# Mutating a minibinder against an anti-sigma factor antagonist

The starting design was a helical minibinder of 76 residues. Its target was an anti-sigma factor antagonist from an unclassified Spirochaetota bacterium, possibly one domain of the full protein.

Target sequence: MEKMDNLDIVQEKKDGIHIVRLDGVLDSSTCMNFGVVFNAIAEKSELLLILDLKKLKYINSVGIGTIVSNIRKIQNADGKACFYQVSDEVKHVFDLTGLSNIFFFFDDEASAVNFLSQS

Starting design: SLEEIRREEVEKVERAAEKLKSPEAAARLKRIAENLLDMYLEELEKEGASLEEIEKKVAELIEDFIVIFEAKLKRQ

Co-folded model of the target and the binder:
């Protein structure tokens, strides 16, 4: 498999919350790498996740599908996820699909943490 | 064929929408799901995915979205 230089993924855990930071491009060429990282953390019950999109430069419909699949996995395990610092360009893709009305987006970390702390 | 794949997934969406009490929620589910379906089909075809791969991926997408959408309604 070709090494993916177009997506860097950084993980950290803070106060019981997993933060996954995406830097680069999420499309067919990078979605497998995203899936490997996500599967490693998604097996936990009641996962609380912030998906940090601050450095995500581009996403296409295959990338969107990958996110949908992983959000479904988190929800199946009684977890919650939200999105953080999405750019206008990437947000537009969510808007076009209509997913902006389904997913939760925040511009500051405290707001995202507060959302995840509520039932 | 792509047309058969699309029809099958639209039928799944319609069945899920019929279970919803709110006509507005049903309409939103159909609209978002069909937008996702059409965008995903277009991109996978452009990338040269086989019909078998397309069928599997779109079925997963539609099922995953329906589950997410239904979960959102329960929180309201």
């Amino acid at each position: 498999m070709e090494k993916m230089d177009n997506l860097d993924i950084v993980q950290e855990k803070k106060d019981g919350i997993h933060i996954v930071r995406l830097d680069g491009v999420l499309d067919s060429s990078t979605c497998m790498n995203f899936g490997v990282v996500f599967n490693a953390i998604a097996e936990k019950s009641e996962l609380l996740l912030i998906l940090d999109l601050k450095k995500l430069k581009y996403i296409n419909s295959v990338g969107i599908g990958t996110i949908v699949s992983n959000i479904r996995k988190i929800q199946n395990a009684d977890g919650k996820a939200c999105f953080y610092q999405v750019s206008d360009e990437v947000k537009h893709v969510f808007d076009l699909t209509g997913l902006s009305n389904i997913f939760f987006f925040f511009d500051d970390e405290a707001s995202a943490v507060n959302f995840l702390s509520q039932s | 064929s792509l047309e058969e794949i699309r029809r099958e997934e639209v039928e799944k969406v319609e069945r899920a929408a019929e279970k919803l009490k709110s006509p507005e929620a049903a309409a939103r589910l159909k609209r978002i799901a069909e937008n996702l379906l059409d965008m995903y089909l277009e991109e996978l075809e452009k990338e040269g995915a086989s019909l078998e791969e397309i069928e599997k991926k779109v079925a997963e997408l539609i099922e995953d979205f329906i589950v997410i959408f239904e979960a959102k309604l329960k929180r309201q």

The binder lay against the target with its second and third helices. From helix 2, Ile32, Leu36 and Met39 covered the target's Thr97, Gly98, Leu99 and Ile102, while Tyr40, Glu43 and Glu47 met the target's Ser61, Asn60 and Ser28, respectively. From helix 3, Leu61, Phe65, Ile68 and Phe69 added hydrophobic packing, and Glu63 and Asp64 formed salt bridges with the target's Arg72.

All structures and binding outcomes here were computed, not measured. Each candidate was built on the best design so far, the parent sequence, and compared with it.

## Leucine 36 to phenylalanine

With leucine 36 mutated to phenylalanine, predicted affinity held. The ring kept leucine's contacts with the target's Thr97 and Leu99 and reached its Ile64 and Val68 too. However, binder Ile32 and Leu61 each lost some packing, which may have offset the gain. The parent sequence stayed.

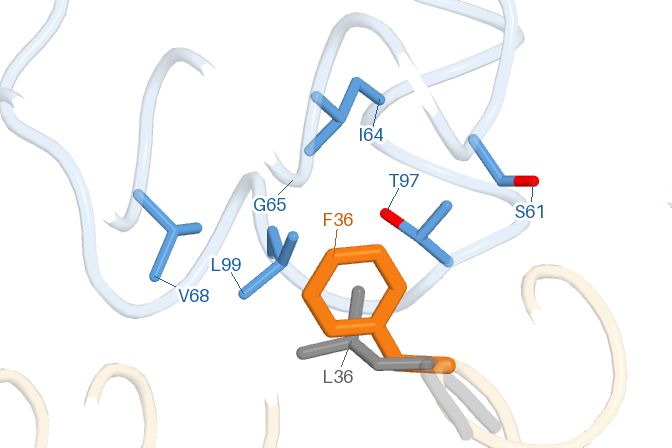
Leucine 36 to phenylalanine near target Ile64, Val68, Thr97 and Leu99, with the old side chain gray, the new one orange and target residues blue. The close-ups each come from a single predicted structure, whose polar contacts are dashed; only those that persist from model to model count as bonds in the text.

## Phenylalanine 65 to tryptophan

After phenylalanine 65 became tryptophan, the binder showed a predicted loss in affinity, and the mutation was dropped. The larger ring still touched the target's Leu99 and added its Ile102, while binder Asn35 gained hydrogen bonds to the target backbone. These extra contacts did not explain the loss, though tryptophan may have fitted awkwardly.

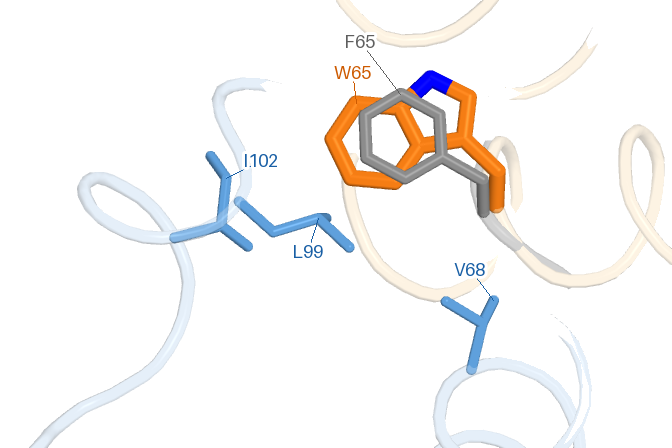
Phenylalanine 65 to tryptophan beside target Val68, Leu99 and Ile102.

## Valine 67 to glycine

Changing valine 67 to glycine gave a computed gain in affinity. Valine in helix 3 had rested against the target's Arg72, whereas glycine made a backbone hydrogen bond to it. Removing the side chain perhaps let the arginine approach the helix. Although glycine usually destabilizes helices, and binder Glu63 and Asp64 lost their salt bridges to that arginine, this candidate became the parent sequence.

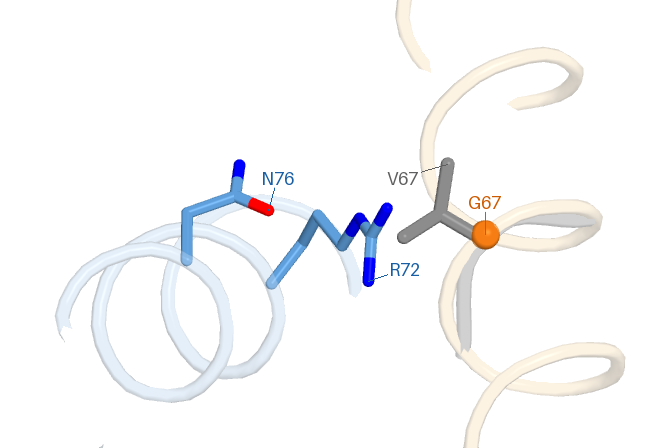
Valine 67 to glycine beside target Arg72 and Asn76.

## Leucine 36 to isoleucine, glutamate 47 to aspartate, leucine 61 to alanine

Per the model, these three mutations probably lowered affinity sharply, and none was kept. Asp47 preserved the hydrogen bond to the target's Ser28. Ile36, however, lost the target's Thr97, and Ala61 only grazed the target's Val68, where leucine had packed. Thinner hydrophobic packing was a plausible cause, though no single mutation could be blamed.

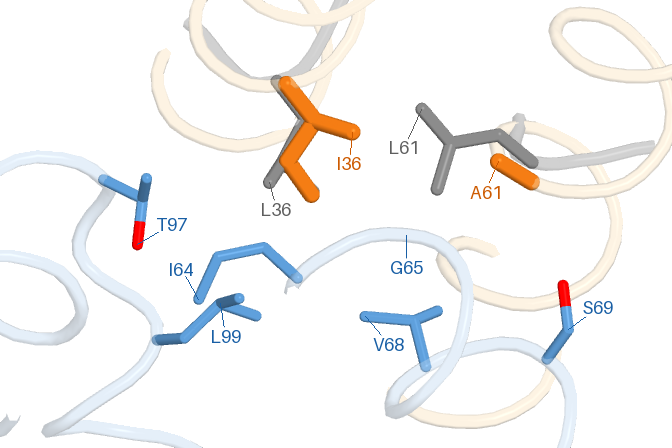
Leucine 36 to isoleucine and leucine 61 to alanine near target Val68, Thr97 and Leu99.

## Asparagine 35 to glutamine, isoleucine 68 to tryptophan, alanine 71 to threonine

Carrying Gln35, Trp68 and Thr71, the design was predicted to be a much weaker binder and was discarded. Gln35 stayed on the target's Thr97, and Thr71 gained a hydrogen bond to the target's Arg72. Trp68 left the target's Val68 and reached its Gln75 and Ile102, while binder Phe69 lost that isoleucine. The bulky ring may have crowded its neighbor, but it was not tested alone.

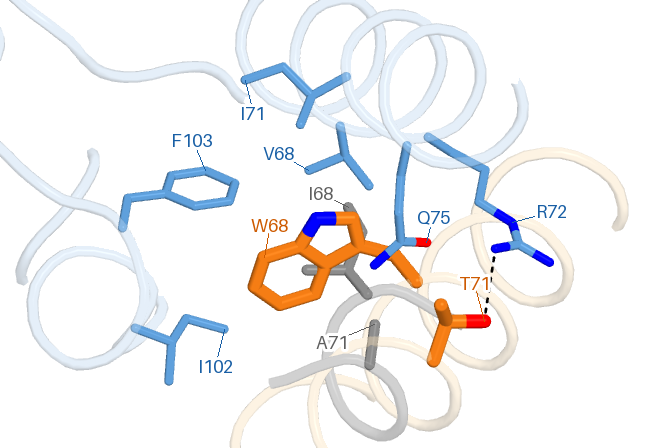
Isoleucine 68 to tryptophan and alanine 71 to threonine near target Arg72, Gln75 and Ile102.

## Leucine 36 to isoleucine, leucine 61 to phenylalanine, arginine 75 to proline

With these mutations, the modelled complex seemed far more loosely bound, so the parent sequence remained. Ile36 retained both of leucine's partners this time, and Phe61 touched the target's Gly65 as well as its Val68. Pro75 gave up arginine's faint contact with the target's Gly79, and binder Tyr40 and Glu43 slipped off the target's Ser61. Proline may have disturbed the end of helix 3, but the cause remained unresolved.

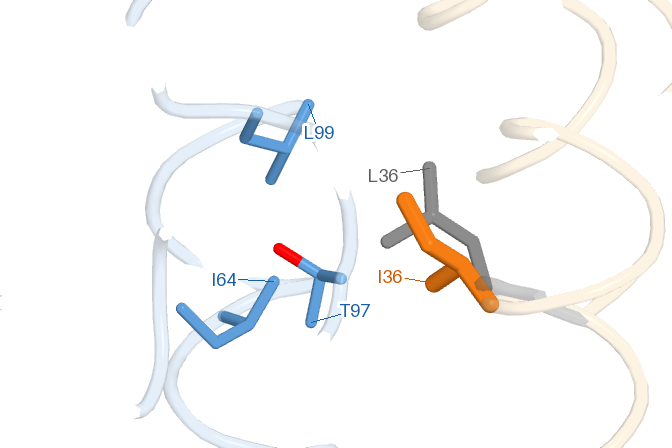
Leucine 36 to isoleucine beside target Ile64, Thr97 and Leu99.

## Lysine 72 to serine

When lysine 72 was mutated to serine, predicted affinity stayed level. Serine still touched the target's Ile102, suggesting that lysine's length and charge contributed little near the end of helix 3. The mutation was not adopted.

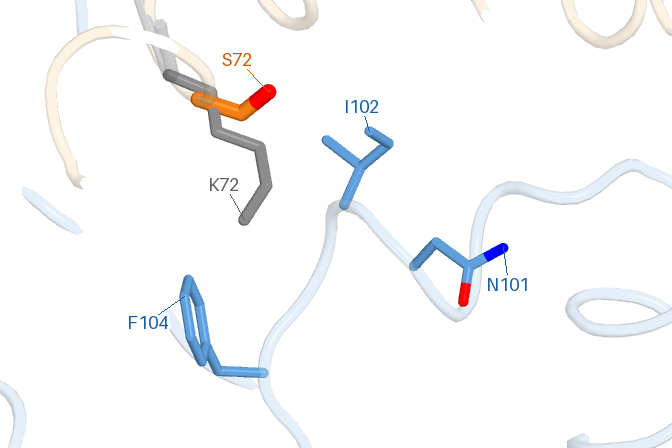
Lysine 72 to serine near target Asn101, Ile102 and Phe104.

## Glutamate 43 to valine, leucine 61 to isoleucine, phenylalanine 65 to isoleucine

After these three mutations, computed affinity fell below that of the parent sequence, which was retained. Val43 touched the target's Val62 but could not make glutamate's hydrogen bond to its Asn60. Ile61 kept the target's Val68 and added Gly65, while binder positions 65 and 36 both lost the target's Leu99. Either the missing hydrogen bond or the reduced packing could have mattered.

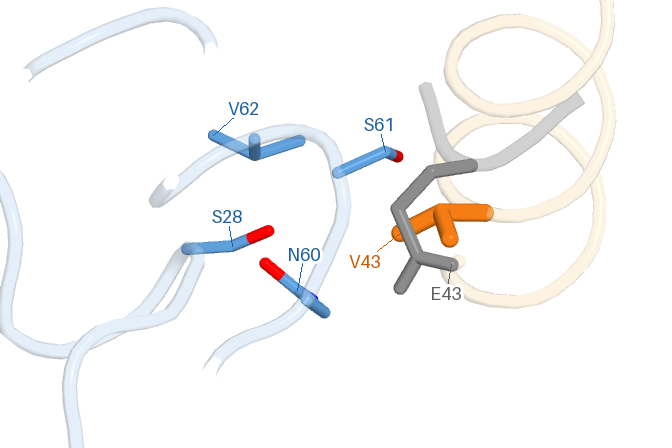
Glutamate 43 to valine beside target Asn60, Ser61 and Val62.

## Arginine 28 to leucine, glutamate 47 to tyrosine, leucine 61 to phenylalanine

This triple variant showed a large predicted loss in affinity and was set aside. Leu28, like arginine, only brushed the target's Asn101. Tyr47 replaced the hydrogen bond to the target's Ser28 with packing, and Phe61 again lay against the target's Gly65 and Val68. Phe61 had now appeared in two steep losses, hinting at a poor fit without isolating one.

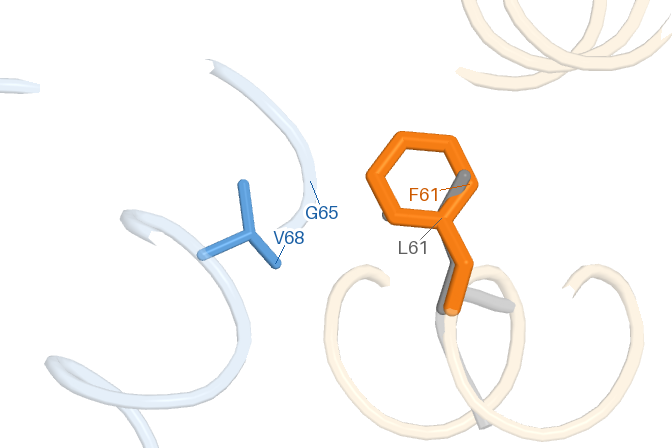
Leucine 61 to phenylalanine beside target Gly65 and Val68.

## Isoleucine 32 to lysine

According to the model, isoleucine 32 to lysine probably reduced affinity greatly. Lysine kept the contacts with the target's Gly98 and Ile102 and added a hydrogen bond to the Gly98 backbone, but binder Leu36 lost the target's Leu99. Placing a charge against this hydrophobic patch likely cost more in shed water than one hydrogen bond repaid. Isoleucine stayed.

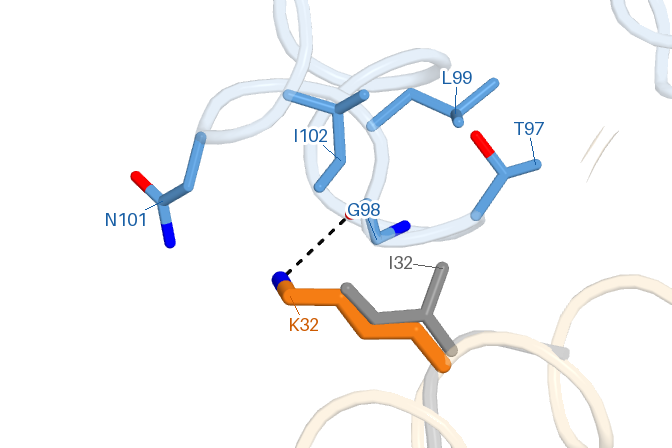
Isoleucine 32 to lysine near target Gly98, Leu99 and Ile102.

## Methionine 39 to leucine

Carrying leucine in place of methionine 39, the binder was predicted to be no different, and it was not taken forward. Both hydrophobic residues sat against the target's Thr97. The hydrogen bond to the target's Ser61 also survived, as might be expected of one made through the backbone.

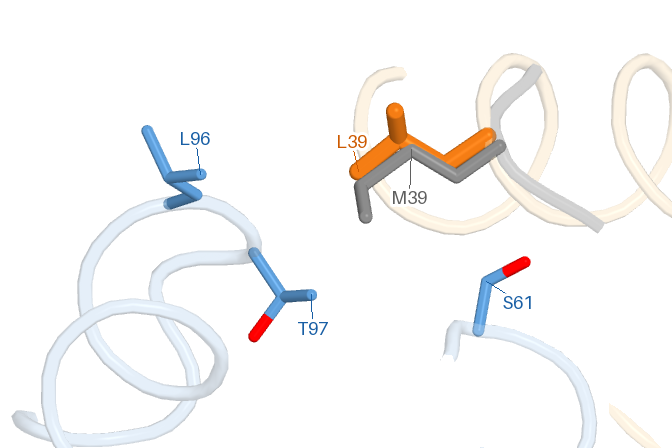
Methionine 39 to leucine beside target Ser61, Leu96 and Thr97.

## Arginine 28 to glutamine, isoleucine 68 to valine, alanine 71 to glutamate

With Gln28, Val68 and Glu71 in the binder, the modelled complex seemed more tightly bound, and this candidate became the parent sequence. Gln28 remained peripheral, near the target's Asn101. Binder Val68 kept the target's Arg72 but gave up the target's Val68, Ile71 and Phe103. Glu71 packed against the target's Gln75, which alanine had only skimmed.

Removing a positive charge and adding a negative one may have suited a surface bearing the target's Arg72 and Lys80. No new salt bridge appeared, however, and the credit belonged to the three mutations together.

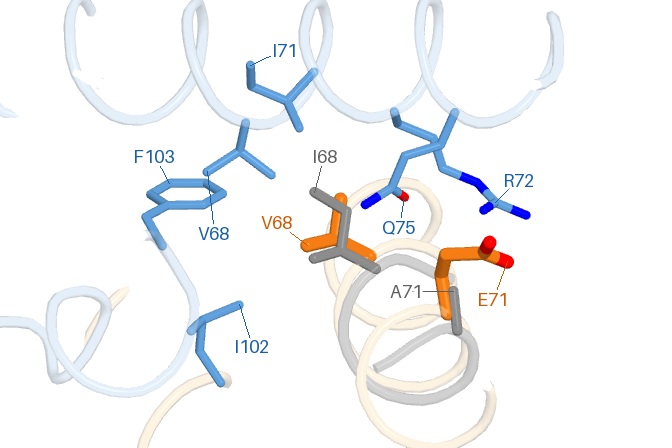
Isoleucine 68 to valine and alanine 71 to glutamate near target Ile71, Arg72 and Gln75.

## Lysine 72 to arginine

Mutating lysine 72 to arginine left predicted affinity about the same, and lysine was retained. Arginine added hydrogen bonds to the backbone of the target's Asn101 and Ile102 and touched its Phe104. Such bonds may simply replace bonds to water, which would fit the earlier tolerance of serine here.

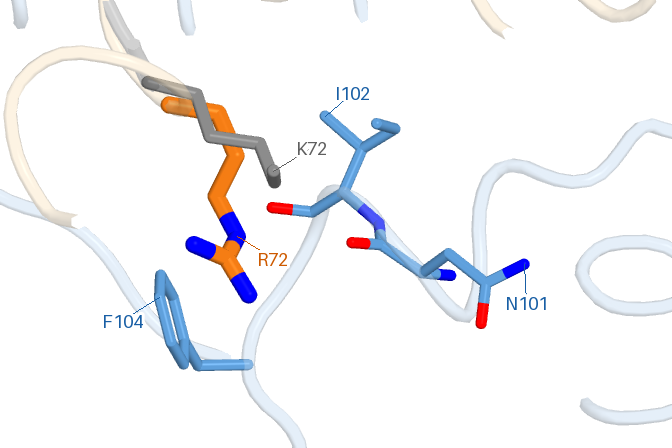
Lysine 72 to arginine beside target Asn101, Ile102 and Phe104.

## Isoleucine 32 to valine

After isoleucine 32 was shortened to valine, computed affinity matched that of the parent sequence, which stayed. Valine lost the target's Ile102 but still covered its Gly98 and Leu99. Together with the lysine result, this suggested that hydrophobic character mattered more here than exact size.

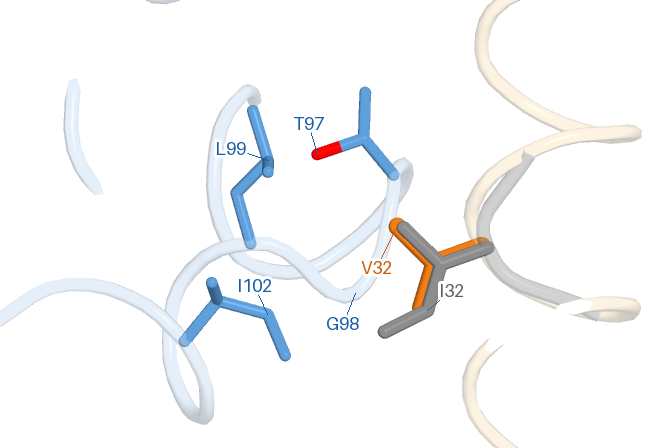
Isoleucine 32 to valine near target Gly98, Leu99 and Ile102.

## Leucine 61 to threonine, aspartate 64 to histidine, valine 68 to glutamine

This variant suffered a steep predicted loss in affinity and was discarded. It could not be placed reliably on the target, so its contacts were unknown. In the parent sequence, Leu61 had covered the target's Gly65 and Val68, Asp64 had hydrogen-bonded to the target's Ser69, and binder Val68 had touched the target's Arg72. Replacing two hydrophobic residues and an acid together may have undermined helix 3's hold.

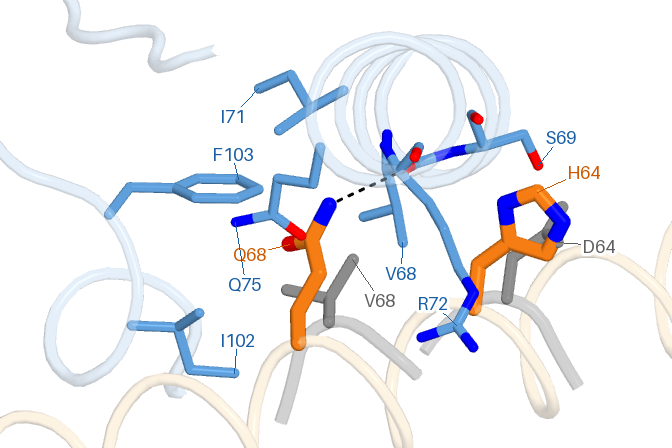
Valine 68 to glutamine and aspartate 64 to histidine near target Val68, Ser69 and Arg72.

## Glutamate 43 to glutamine, aspartate 64 to glutamine, phenylalanine 69 to isoleucine

By the model's estimate, these mutations probably weakened binding severely, and they were not kept. Again, no trustworthy binding arrangement emerged. The original residues had supplied hydrogen bonds to the target's Asn60 and Ser69 and a ring against its Ile102. Both uncertain complexes lacked Asp64, suggesting that an acid beside the target's Arg72 was useful, though other mutations accompanied it each time.

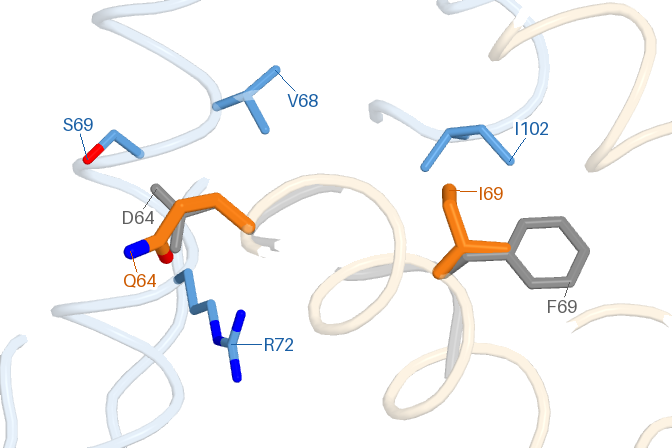
Aspartate 64 to glutamine and phenylalanine 69 to isoleucine near target Ser69, Arg72 and Ile102.

## Glutamate 43 to glutamine

Carrying only glutamate 43 to glutamine, the binder was expected to bind about as well as the parent sequence, which remained. Glutamine lost the hydrogen bond to the target's Asn60 but still packed against its Asn60 and Val62. That bond thus appeared dispensable, pointing to positions 64 and 69, or the combination, for the previous loss.

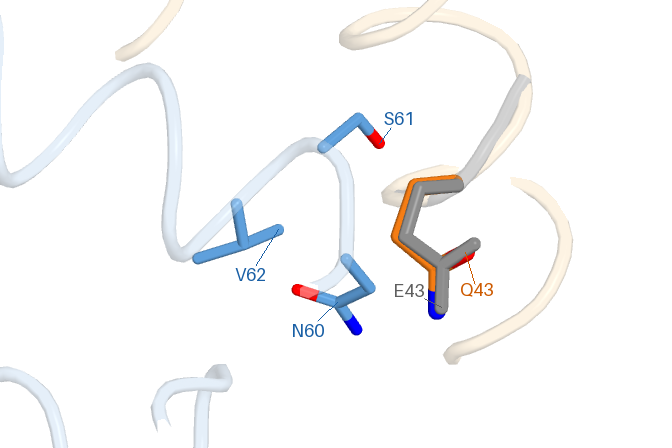
Glutamate 43 to glutamine beside target Asn60, Ser61 and Val62.

## Asparagine 35 to lysine

With asparagine 35 changed to lysine, the modelled complex seemed just as tightly bound. Asparagine had rested on the target's Thr97, whereas lysine only brushed its Leu96 and Thr97. Unlike at position 32, the charge could presumably remain in water. The mutation was not carried forward.

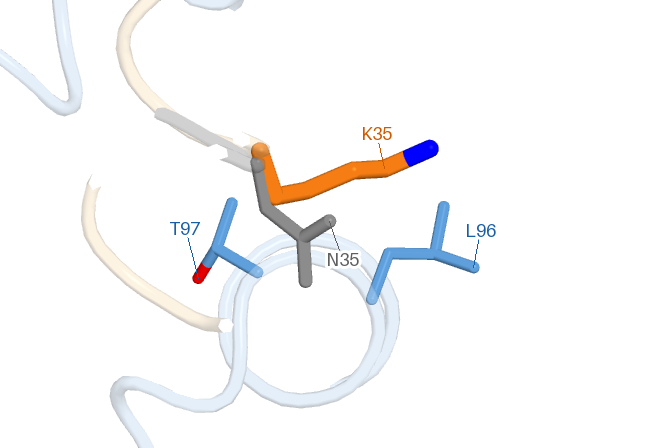
Asparagine 35 to lysine near target Leu96 and Thr97.

## Arginine 75 to glutamine

When arginine 75 became glutamine, predicted affinity held, and the parent sequence stood. Arginine had hydrogen-bonded to the backbone of the target's Gly79 but lay close to its positively charged Lys80. Glutamine, only grazing the target's Phe104, gave up both the bond and the repulsion, which may have cancelled out.

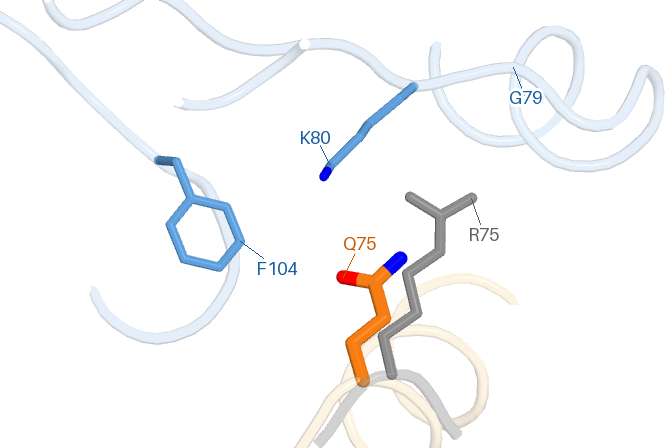
Arginine 75 to glutamine near target Gly79, Lys80 and Phe104.

## The final design and what the target favors

The best design carried arginine 28 to glutamine, valine 67 to glycine, isoleucine 68 to valine and alanine 71 to glutamate. It was predicted to bind better than the starting design, with a confidently modelled interface.

Final design: SLEEIRREEVEKVERAAEKLKSPEAAAQLKRIAENLLDMYLEELEKEGASLEEIEKKVAELIEDFIGVFEEKLKRQ

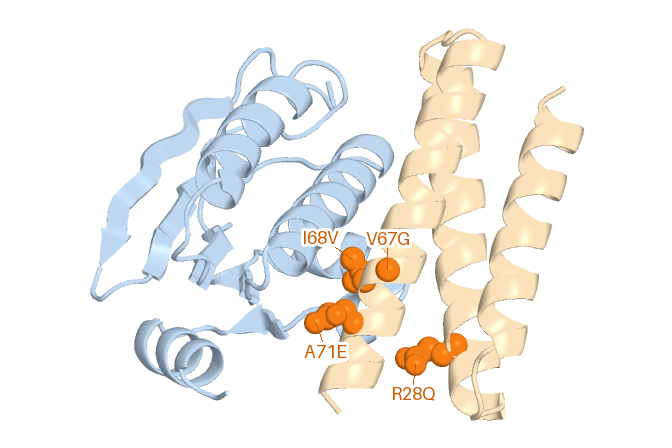
The whole final complex, with the target pale blue, the binder pale orange and side chains that differ from the start shown as orange spheres.

The predictions favored hydrophobic side chains over the target's surface from Thr97 to Ile102: isoleucine or valine at binder position 32, leucine or phenylalanine at 36, methionine or leucine at 39, and phenylalanine at 65. Leu61 and Phe69 also seemed worth keeping, although they were only ever changed alongside other residues.

Around the target's Arg72, the predictions favored glycine at binder position 67 and, less certainly, aspartate at 64. Binder Val68 and Glu71 helped as a set with Gln28. Tyr40, never mutated, and Glu47 held the other end of the interface, while positions 35, 43, 72 and 75 each tolerated another polar residue.

The clearest things to avoid were lysine at binder position 32 and tryptophan at 65, with weaker evidence against tryptophan at 68 and proline at 75. Across these predictions, suitable size and polarity seemed to matter more than additional contacts.